The target is a DUF3800 domain-containing protein from Burkholderiaceae.

Target sequence: MGVTIYLDESGCLGWKLDAPYQRGGSSRFFTLAAAIIPDGAEPVLERVVRGVYKHRGRSAHNELKSVQLSSGERMAFAGELAKIRAKRPDIRFVTITVRKEKANSAFRRSPNGLYNFMAKLLLLEVMSEYDSVCFIPDARSLKIELKHSLHEYLCTELAGCGAETMLQTTPWESRDSFSLQFVDWMAGIVWAHHEHRNGDAYKSASPSIAQRWLFF

Starting minibinder sequence: GRFSEEEKALVREGFELSRELQRRLKAAGASPFRAFLAGRRLFVRFMEENGVSKAFRRAFFEAFARPSFFSSLAEDEEYARYARELERFLEAY

Predicted starting complex, target first:
Amino acid sequence: MGVTIYLDESGCLGWKLDAPYQRGGSSRFFTLAAAIIPDGAEPVLERVVRGVYKHRGRSAHNELKSVQLSSGERMAFAGELAKIRAKRPDIRFVTITVRKEKANSAFRRSPNGLYNFMAKLLLLEVMSEYDSVCFIPDARSLKIELKHSLHEYLCTELAGCGAETMLQTTPWESRDSFSLQFVDWMAGIVWAHHEHRNGDAYKSASPSIAQRWLFF
Amino acid sequence: GRFSEEEKALVREGFELSRELQRRLKAAGASPFRAFLAGRRLFVRFMEENGVSKAFRRAFFEAFARPSFFSSLAEDEEYARYARELERFLEAY
């Protein structure tokens, strides 16, 4: 019947590849991550995020970003992905990562085009499986112009493959959604493996995530 | 137009039910995000269960391509704005 898809990113779409990342340069990798959730199943993800705030004694008004997680917290989060997948296989975790250094140069001139293309590769087939999709990308990820472009692009692609999916795209702030924060944490773990070779939580998480790699 | 007055009446009813649910949830302490999700899900389910055609439902979501259409129906100013937009849509079809 219906599904909700939460999307977030890690890395950047800048093309300053002549300087090191964090020293004036852009990231070499860019990751989109999504959680595909049967309508109403958000508590399964929210419980995990809320548990970290509770363990830290941290107010949920103080959003906890993926870069702030300890290695132990990242490892525990990776374990939670596996538990969710084992108990609720109808909840799916997906990522796509691009190696920007090898990307076709046409994408340098069209950063919105790269984002849209990656979102299509990540989500279009899944979206086509459902009659109704509530698509919730992190509002901070997209300028208003890109938000409209992404929605129209996905609607066009769904029509092109003959899907009758009713798509609604509603960007939202992650500070208001533990489900978006869950996806932020997942995006960060996958991206950090590629960008920084920071891999223990990634190795633990990767069996629970359907991953794609673009231009590797 | 393209769509029956019966279908238009159903869409209006679903819109008002969504608003009412969002107002009740916010009064009970739910976050704006939770109220939005519940309201949208109610609206979609209402249209499907009452037989609003797929063509009408698709036209509706194409016409309301702006994200967040249902995001603030508990707020009177936003509700009034979306109610006017809905009526313009229904008049066009």
């Amino acid at each position: 019947m219906g599904v909700t898809i939460y999307l977030d990113e890690s890395g950047c779409l800048g093309w300053k590849l002549d300087a090191p990342y964090q020293r004036g340069g852009s990231s070499r990798f860019f990751t989109l991550a999504a959680a595909i959730i049967p309508d109403g199943a958000e508590p399964v993800l929210e419980r995990v995020v809320r548990g970290v705030y509770k363990h830290r004694g941290r107010s949920a008004h103080n959003e906890l970003k993926s870069v702030q997680l300890s290695s132990g917290e990242r490892m525990a989060f990776a374990g939670e992905l596996a538990k969710i997948r084992a108990k609720r296989p109808d909840i799916r975790f997906v990522t796509i990562t691009v190696r920007k250094e090898k990307a076709n140069s046409a994408f340098r001139r069209s950063p919105n085009g790269l984002y849209n293309f990656m979102a299509k590769l990540l989500l279009l087939e899944v979206m086509s499986e459902y009659d109704s999709v509530c698509f919730i990308p992190d509002a901070r990820s997209l300028k208003i112009e890109l938000k409209h472009s992404l929605h129209e692009y996905l609607c066009t692609e769904l029509a092109g493959c003959g899907a009758e999916t009713m798509l609604q795209t509603t960007p939202w702030e992650s500070r208001d959604s533990f489900s978006l924060q869950f996806v932020d944490w997942m995006a960060g773990i996958v991206w950090a493996h590629h960008e920084h070779r920071n891999g223990d939580a990634y190795k633990s998480a990767s069996p629970s995530i359907a991953q794609r790699w673009l231009f590797f | 137009g393209r769509f029956s007055e019966e279908e238009k009446a159903l869409v209006r009813e679903g819109f008002e039910l969504s608003r009412e649910l969002q107002r009740r949830l916010k009064a009970a302490g739910a976050s704006p995000f939770r109220a939005f999700l519940a309201g949208r899900r109610l609206f979609v389910r209402f249209m499907e269960e009452n037989g609003v055609s797929k063509a009408f439902r698709r036209a509706f979501f194409e016409a309301f391509a702006r994200p967040s259409f249902f995001s603030s129906l508990a707020e009177d100013e936003e509700y009034a704005r979306y109610a006017r937009e809905l009526e313009r849509f229904l008049e066009a079809y």

All structures and binding changes described here are computational predictions, not experimental observations.

The first mutant changes E to A at binder position 48 and is predicted to bind about as well as the starting design, which remains the reference. Neither side chain keeps a steady contact with the target from this spot in helix 2, so the charge appears dispensable.

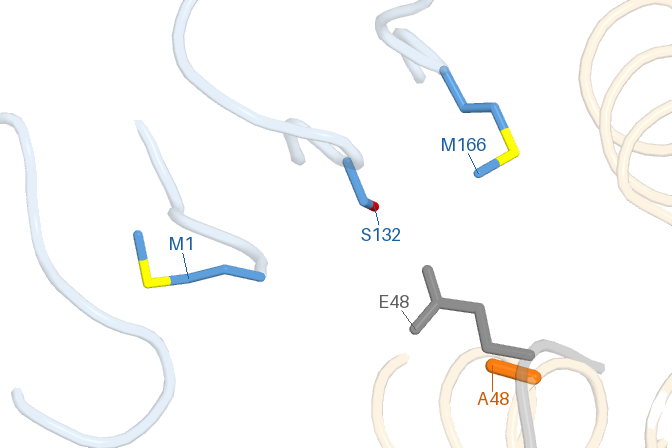
E to A at position 48 (old side chain gray, new one orange), with target M1, S132 and M166 in blue. Only one of the repeated predictions is pictured each time, with dashes for its possible hydrogen bonds; the text goes by what most predictions agree on, which may be fewer bonds.

With F to M at position 61, in helix 3, computed binding is essentially unchanged. Methionine rests against target M166 and Q168 just as phenylalanine does, suggesting that a flexible hydrophobic chain can stand in for the ring. The edit is not kept.

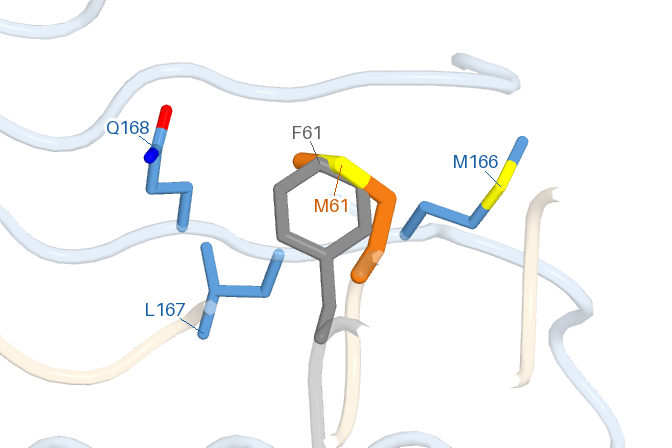
F to M at position 61, with target M166, L167 and Q168.

Combining L to Q at position 37 with F to L at position 61 gives a mutant predicted to bind more weakly, and it is dropped. In the reference, L37 in helix 2 grazes target Y6, E42, C134 and I136. The mutant cannot be placed reliably on the target, so its contacts are unknown. Glutamine may suit that largely nonpolar patch poorly, or leucine may fit target M166 and Q168 less well than phenylalanine.

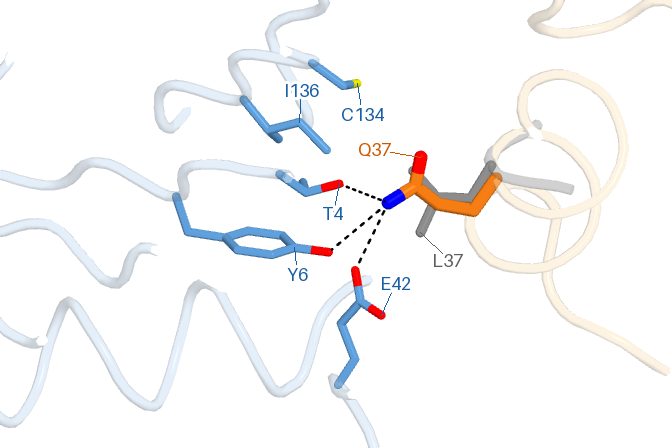
L to Q at position 37, with target T4, Y6, E42, C134 and I136.

The next mutant pairs F to W at position 33 with L to A at position 37, and computed binding goes down sharply. F33, also in helix 2, normally nestles against target Y6, I136, W172 and S177. Again the binding arrangement is uncertain. Tryptophan could crowd this site, while alanine could leave a gap beside it. Both mutants that lose L37 fare worse, but each has a second edit. The reference stands.

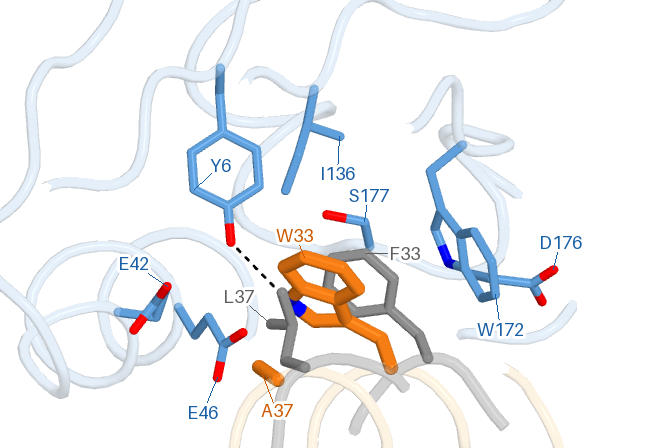
F to W at position 33 and L to A at position 37, with target Y6, I136, W172 and S177.

Changing R to K at position 41 and V to W at position 44, both in helix 2, lowers computed binding. Lysine preserves arginine's hydrogen bond to target T4 and its salt bridges with D39 and E42. Tryptophan loses valine's light touch on target S132 and finds no steady partner. These small differences do not clearly explain the decline, and both edits are discarded.

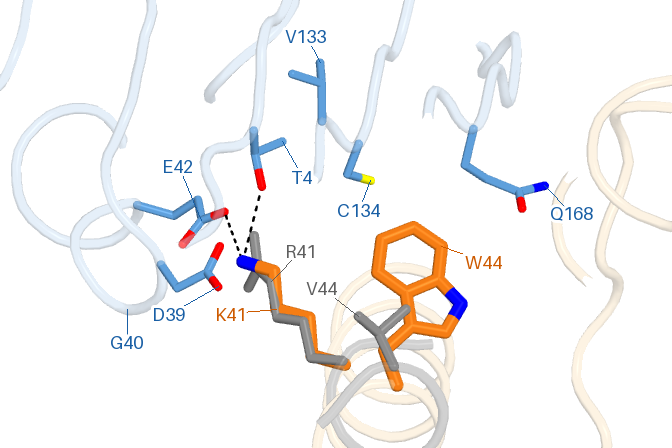
R to K at position 41 and V to W at position 44, with target T4, D39, E42 and C134.

P to E at loop position 67 makes no real difference to predicted binding and is not adopted. Proline leans on target P171, whereas glutamate only brushes Q168, T169 and T170. The contact between the prolines seems to matter little.

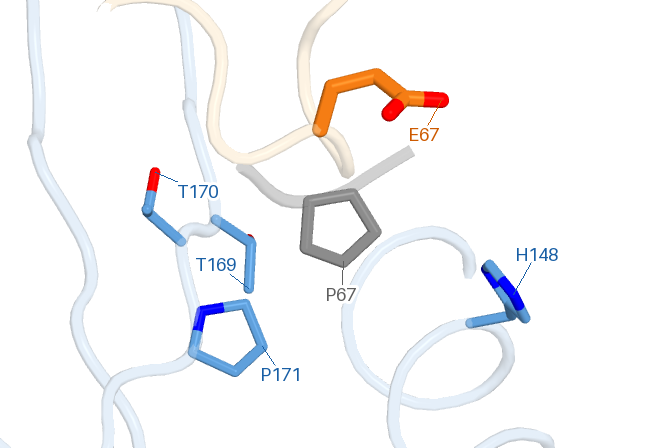
P to E at position 67, with target T169, T170 and P171.

For F to L at position 36, in helix 2, computed binding holds level. The smaller leucine loosens the contact with target T170 and W172. Meanwhile, binder L37 settles against target I136, and binder R40 trades its contact with target C134 for a hydrogen bond to T170. These adjustments may offset the loss. The reference keeps F36.

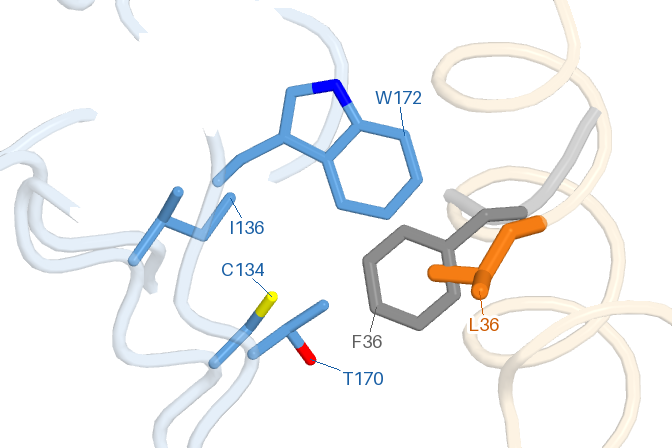
F to L at position 36, with target C134, I136, T170 and W172.

A mutant with R to H at position 41 and P to R at position 67 is predicted to bind more tightly and becomes the reference. Histidine stays against target D39 but gives up the salt bridges and the hydrogen bond to T4, while R67 has no steady partner. The gains appear elsewhere: binder R40 forms a salt bridge with target D39, binder L37 meets target E42, and binder A65 makes a backbone-to-backbone hydrogen bond with target T169. A shorter residue at 41 may free D39 for R40, and removing proline may let the loop adjust, but neither edit is tested alone.

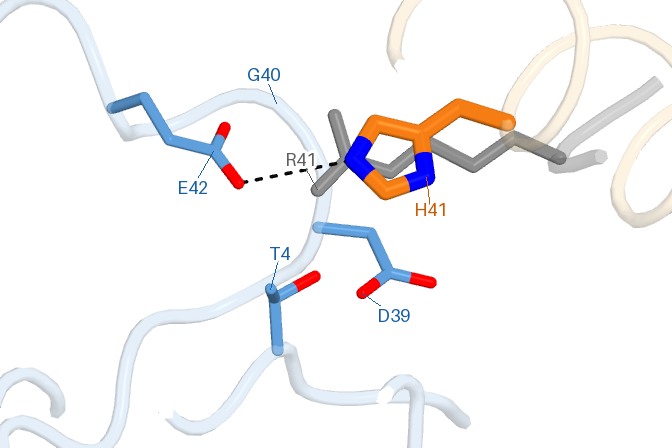
R to H at position 41, with target T4, D39, G40 and E42.

R to M at loop position 66 leaves computed binding about where it is. Arginine lies against target H151 and forms a salt bridge with E152. Methionine loses that bridge but spreads across H148, H151 and T169, plausibly an even trade. R66 stays.

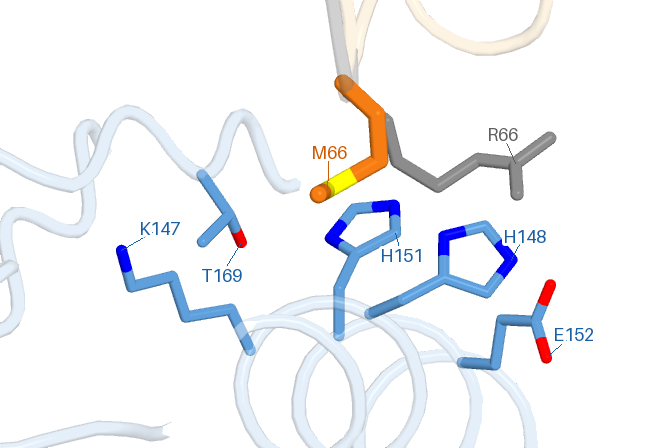
R to M at position 66, with target H148, H151, E152 and T169.

With F to L at position 56, in helix 3, computed binding goes up, and this mutant takes over as the reference. Neither residue steadily contacts the target. The only new feature puts binder R34 near target R50, a normally unfavorable meeting of like charges, so the contacts do not explain the gain. A change in how the binder's own helices fit together is one possibility.

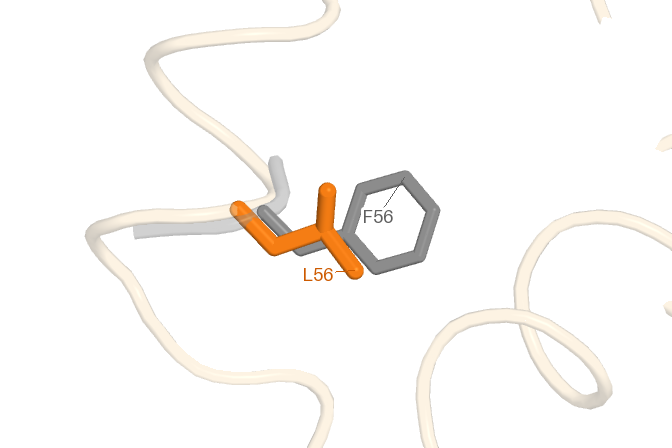
F to L at position 56, with no target residue near enough to show.

P to A at position 32 together with A to S at position 92 is predicted to bind much like the reference and is set aside. Position 32, in helix 2, skims target W172 with either residue, and position 92, in helix 4, has no steady partner. Binder R34 no longer sits close to target R50, with no evident benefit.

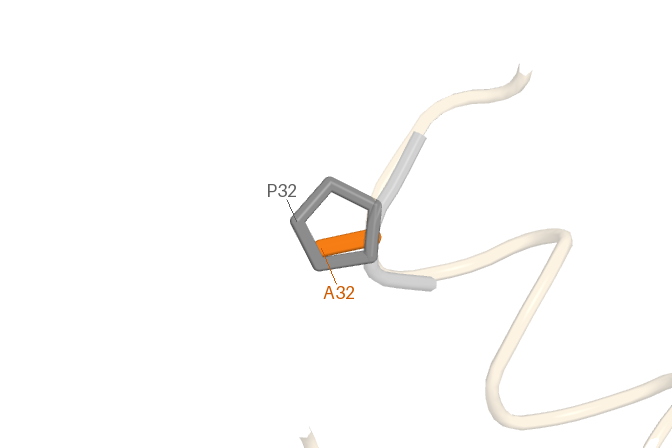
P to A at position 32, with no target residue close enough to draw.

Pairing E to A at position 91 with A to S at position 92 leaves predicted binding similar, so neither is kept. These helix 4 positions make no lasting contact with the target before or after.

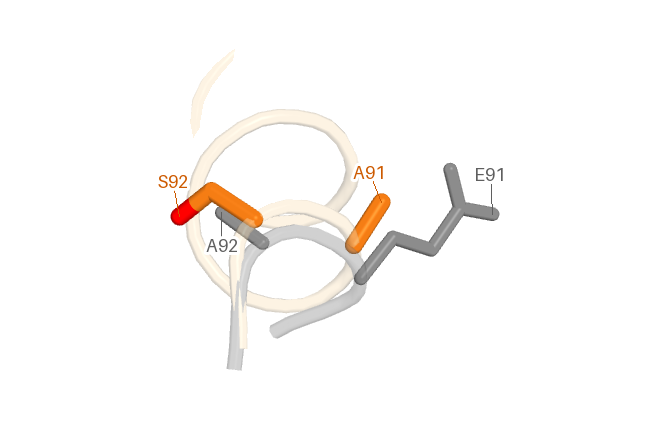
E to A at position 91 and A to S at position 92, with no target residue in range.

G to M at position 1 has no clear effect on computed binding and is not retained. The binder's first residue stays unengaged. Binder R40 loses its hydrogen bond to target S132, apparently at little cost.

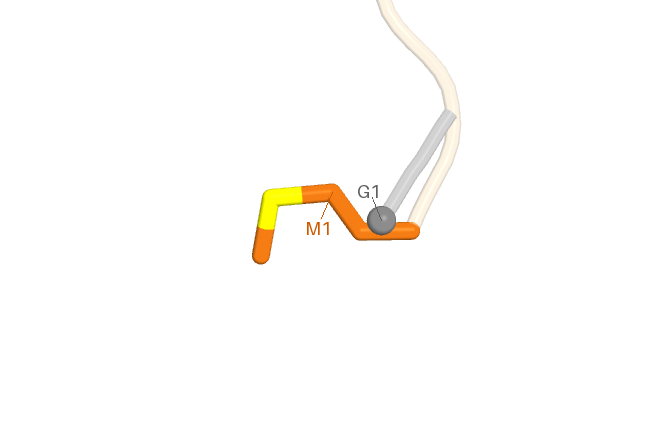
G to M at position 1, with no target residue near enough to show.

When A to S at position 92 accompanies Y to H at position 93, computed binding again stays level, as does the reference. The binder's tail has no steady hold on the target in either form.

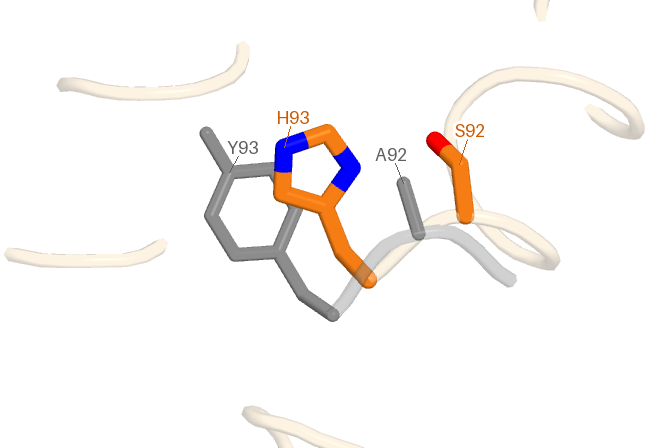
A to S at position 92 and Y to H at position 93, with no target residue in range.

Combining G to M at position 1 with P to A at position 32 yields comparable predicted binding, and neither is carried forward. Position 1 remains free, position 32 still skims target W172, and separating binder R34 from target R50 again brings no clear gain.

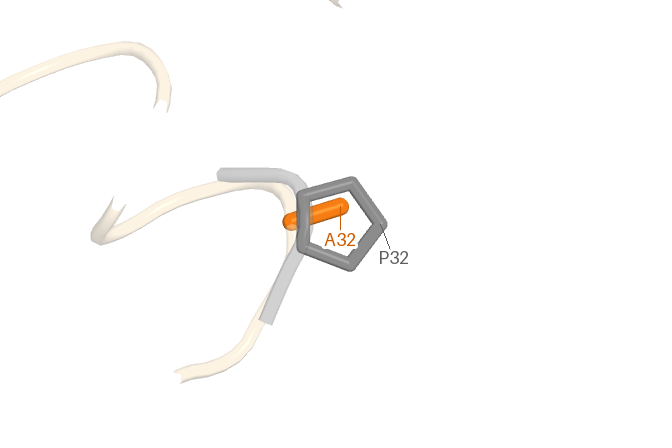
P to A at position 32, with no target residue close enough to draw.

The mutant with F to E at position 33 and E to Q at position 48 is predicted to bind more tightly and becomes the reference. Glutamate gives up the ring's contacts with target I136 and D176, but hydrogen bonds to the hydroxyl-bearing Y6 and S177 while staying against W172. It also approaches the like-charged target E46. Binder R34 leaves target R50 to form a salt bridge with E42 and rest against P43. Q48 only grazes target M1 and D131, and the binder loses the bond from R40 to target S132 and a salt bridge from K54 to target D131. The new polar contacts around position 33 plausibly outweigh these costs, though the edits are not separated.

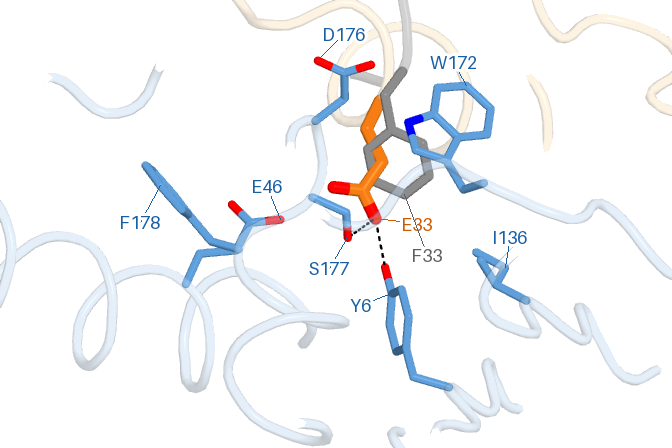
F to E at position 33, with target Y6, E46, I136, W172 and S177.

This mutant is the best design overall, predicted to bind far more tightly than the start and with a confidently modelled interface. It carries binder E33, H41, Q48, L56 and R67.

Final sequence: GRFSEEEKALVREGFELSRELQRRLKAAGASPERAFLAGRHLFVRFMQENGVSKALRRAFFEAFARRSFFSSLAEDEEYARYARELERFLEAY

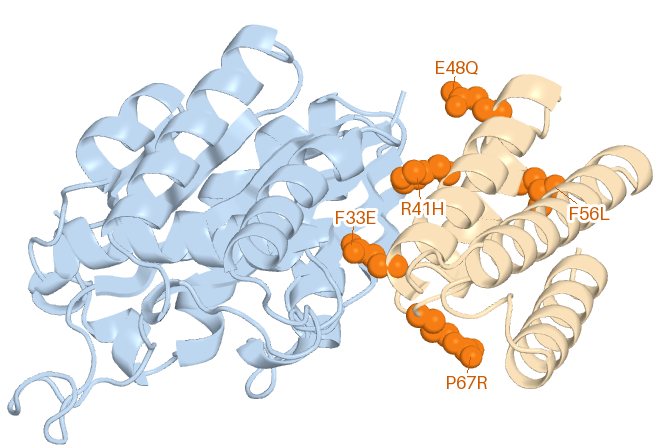
The final complex, with the target pale blue, the binder pale orange and the side chains that differ from the start as orange spheres.

For this target, the predictions favor a helix 2 that mixes polar and nonpolar contacts. Binder E33 accepts hydrogen bonds from target Y6 and S177, while F36 covers C134, T170 and W172. The target's acidic patch suits positive charges, with binder R34 pairing with E42 and E46, and binder R40 with D39. Beside them, binder L37 rests against target E42, and the compact H41 hydrogen bonds to it.

In helix 3, binder K54 and R58 engage target E164, and position 61 accepts F or M against target M166 and Q168. In the following loop, the backbone of binder A65 bonds to target T169, a long R or M at 66 lies along target H151, and binder S71 meets target W172. Leucine is favored over phenylalanine at 56, despite having no steady target contact.

The predictions argue for caution about replacing L37 with a small or polar residue, or placing tryptophan at 33 or 44, although each warning comes from a paired edit. The edits tried at the binder's two ends offer no computed gain.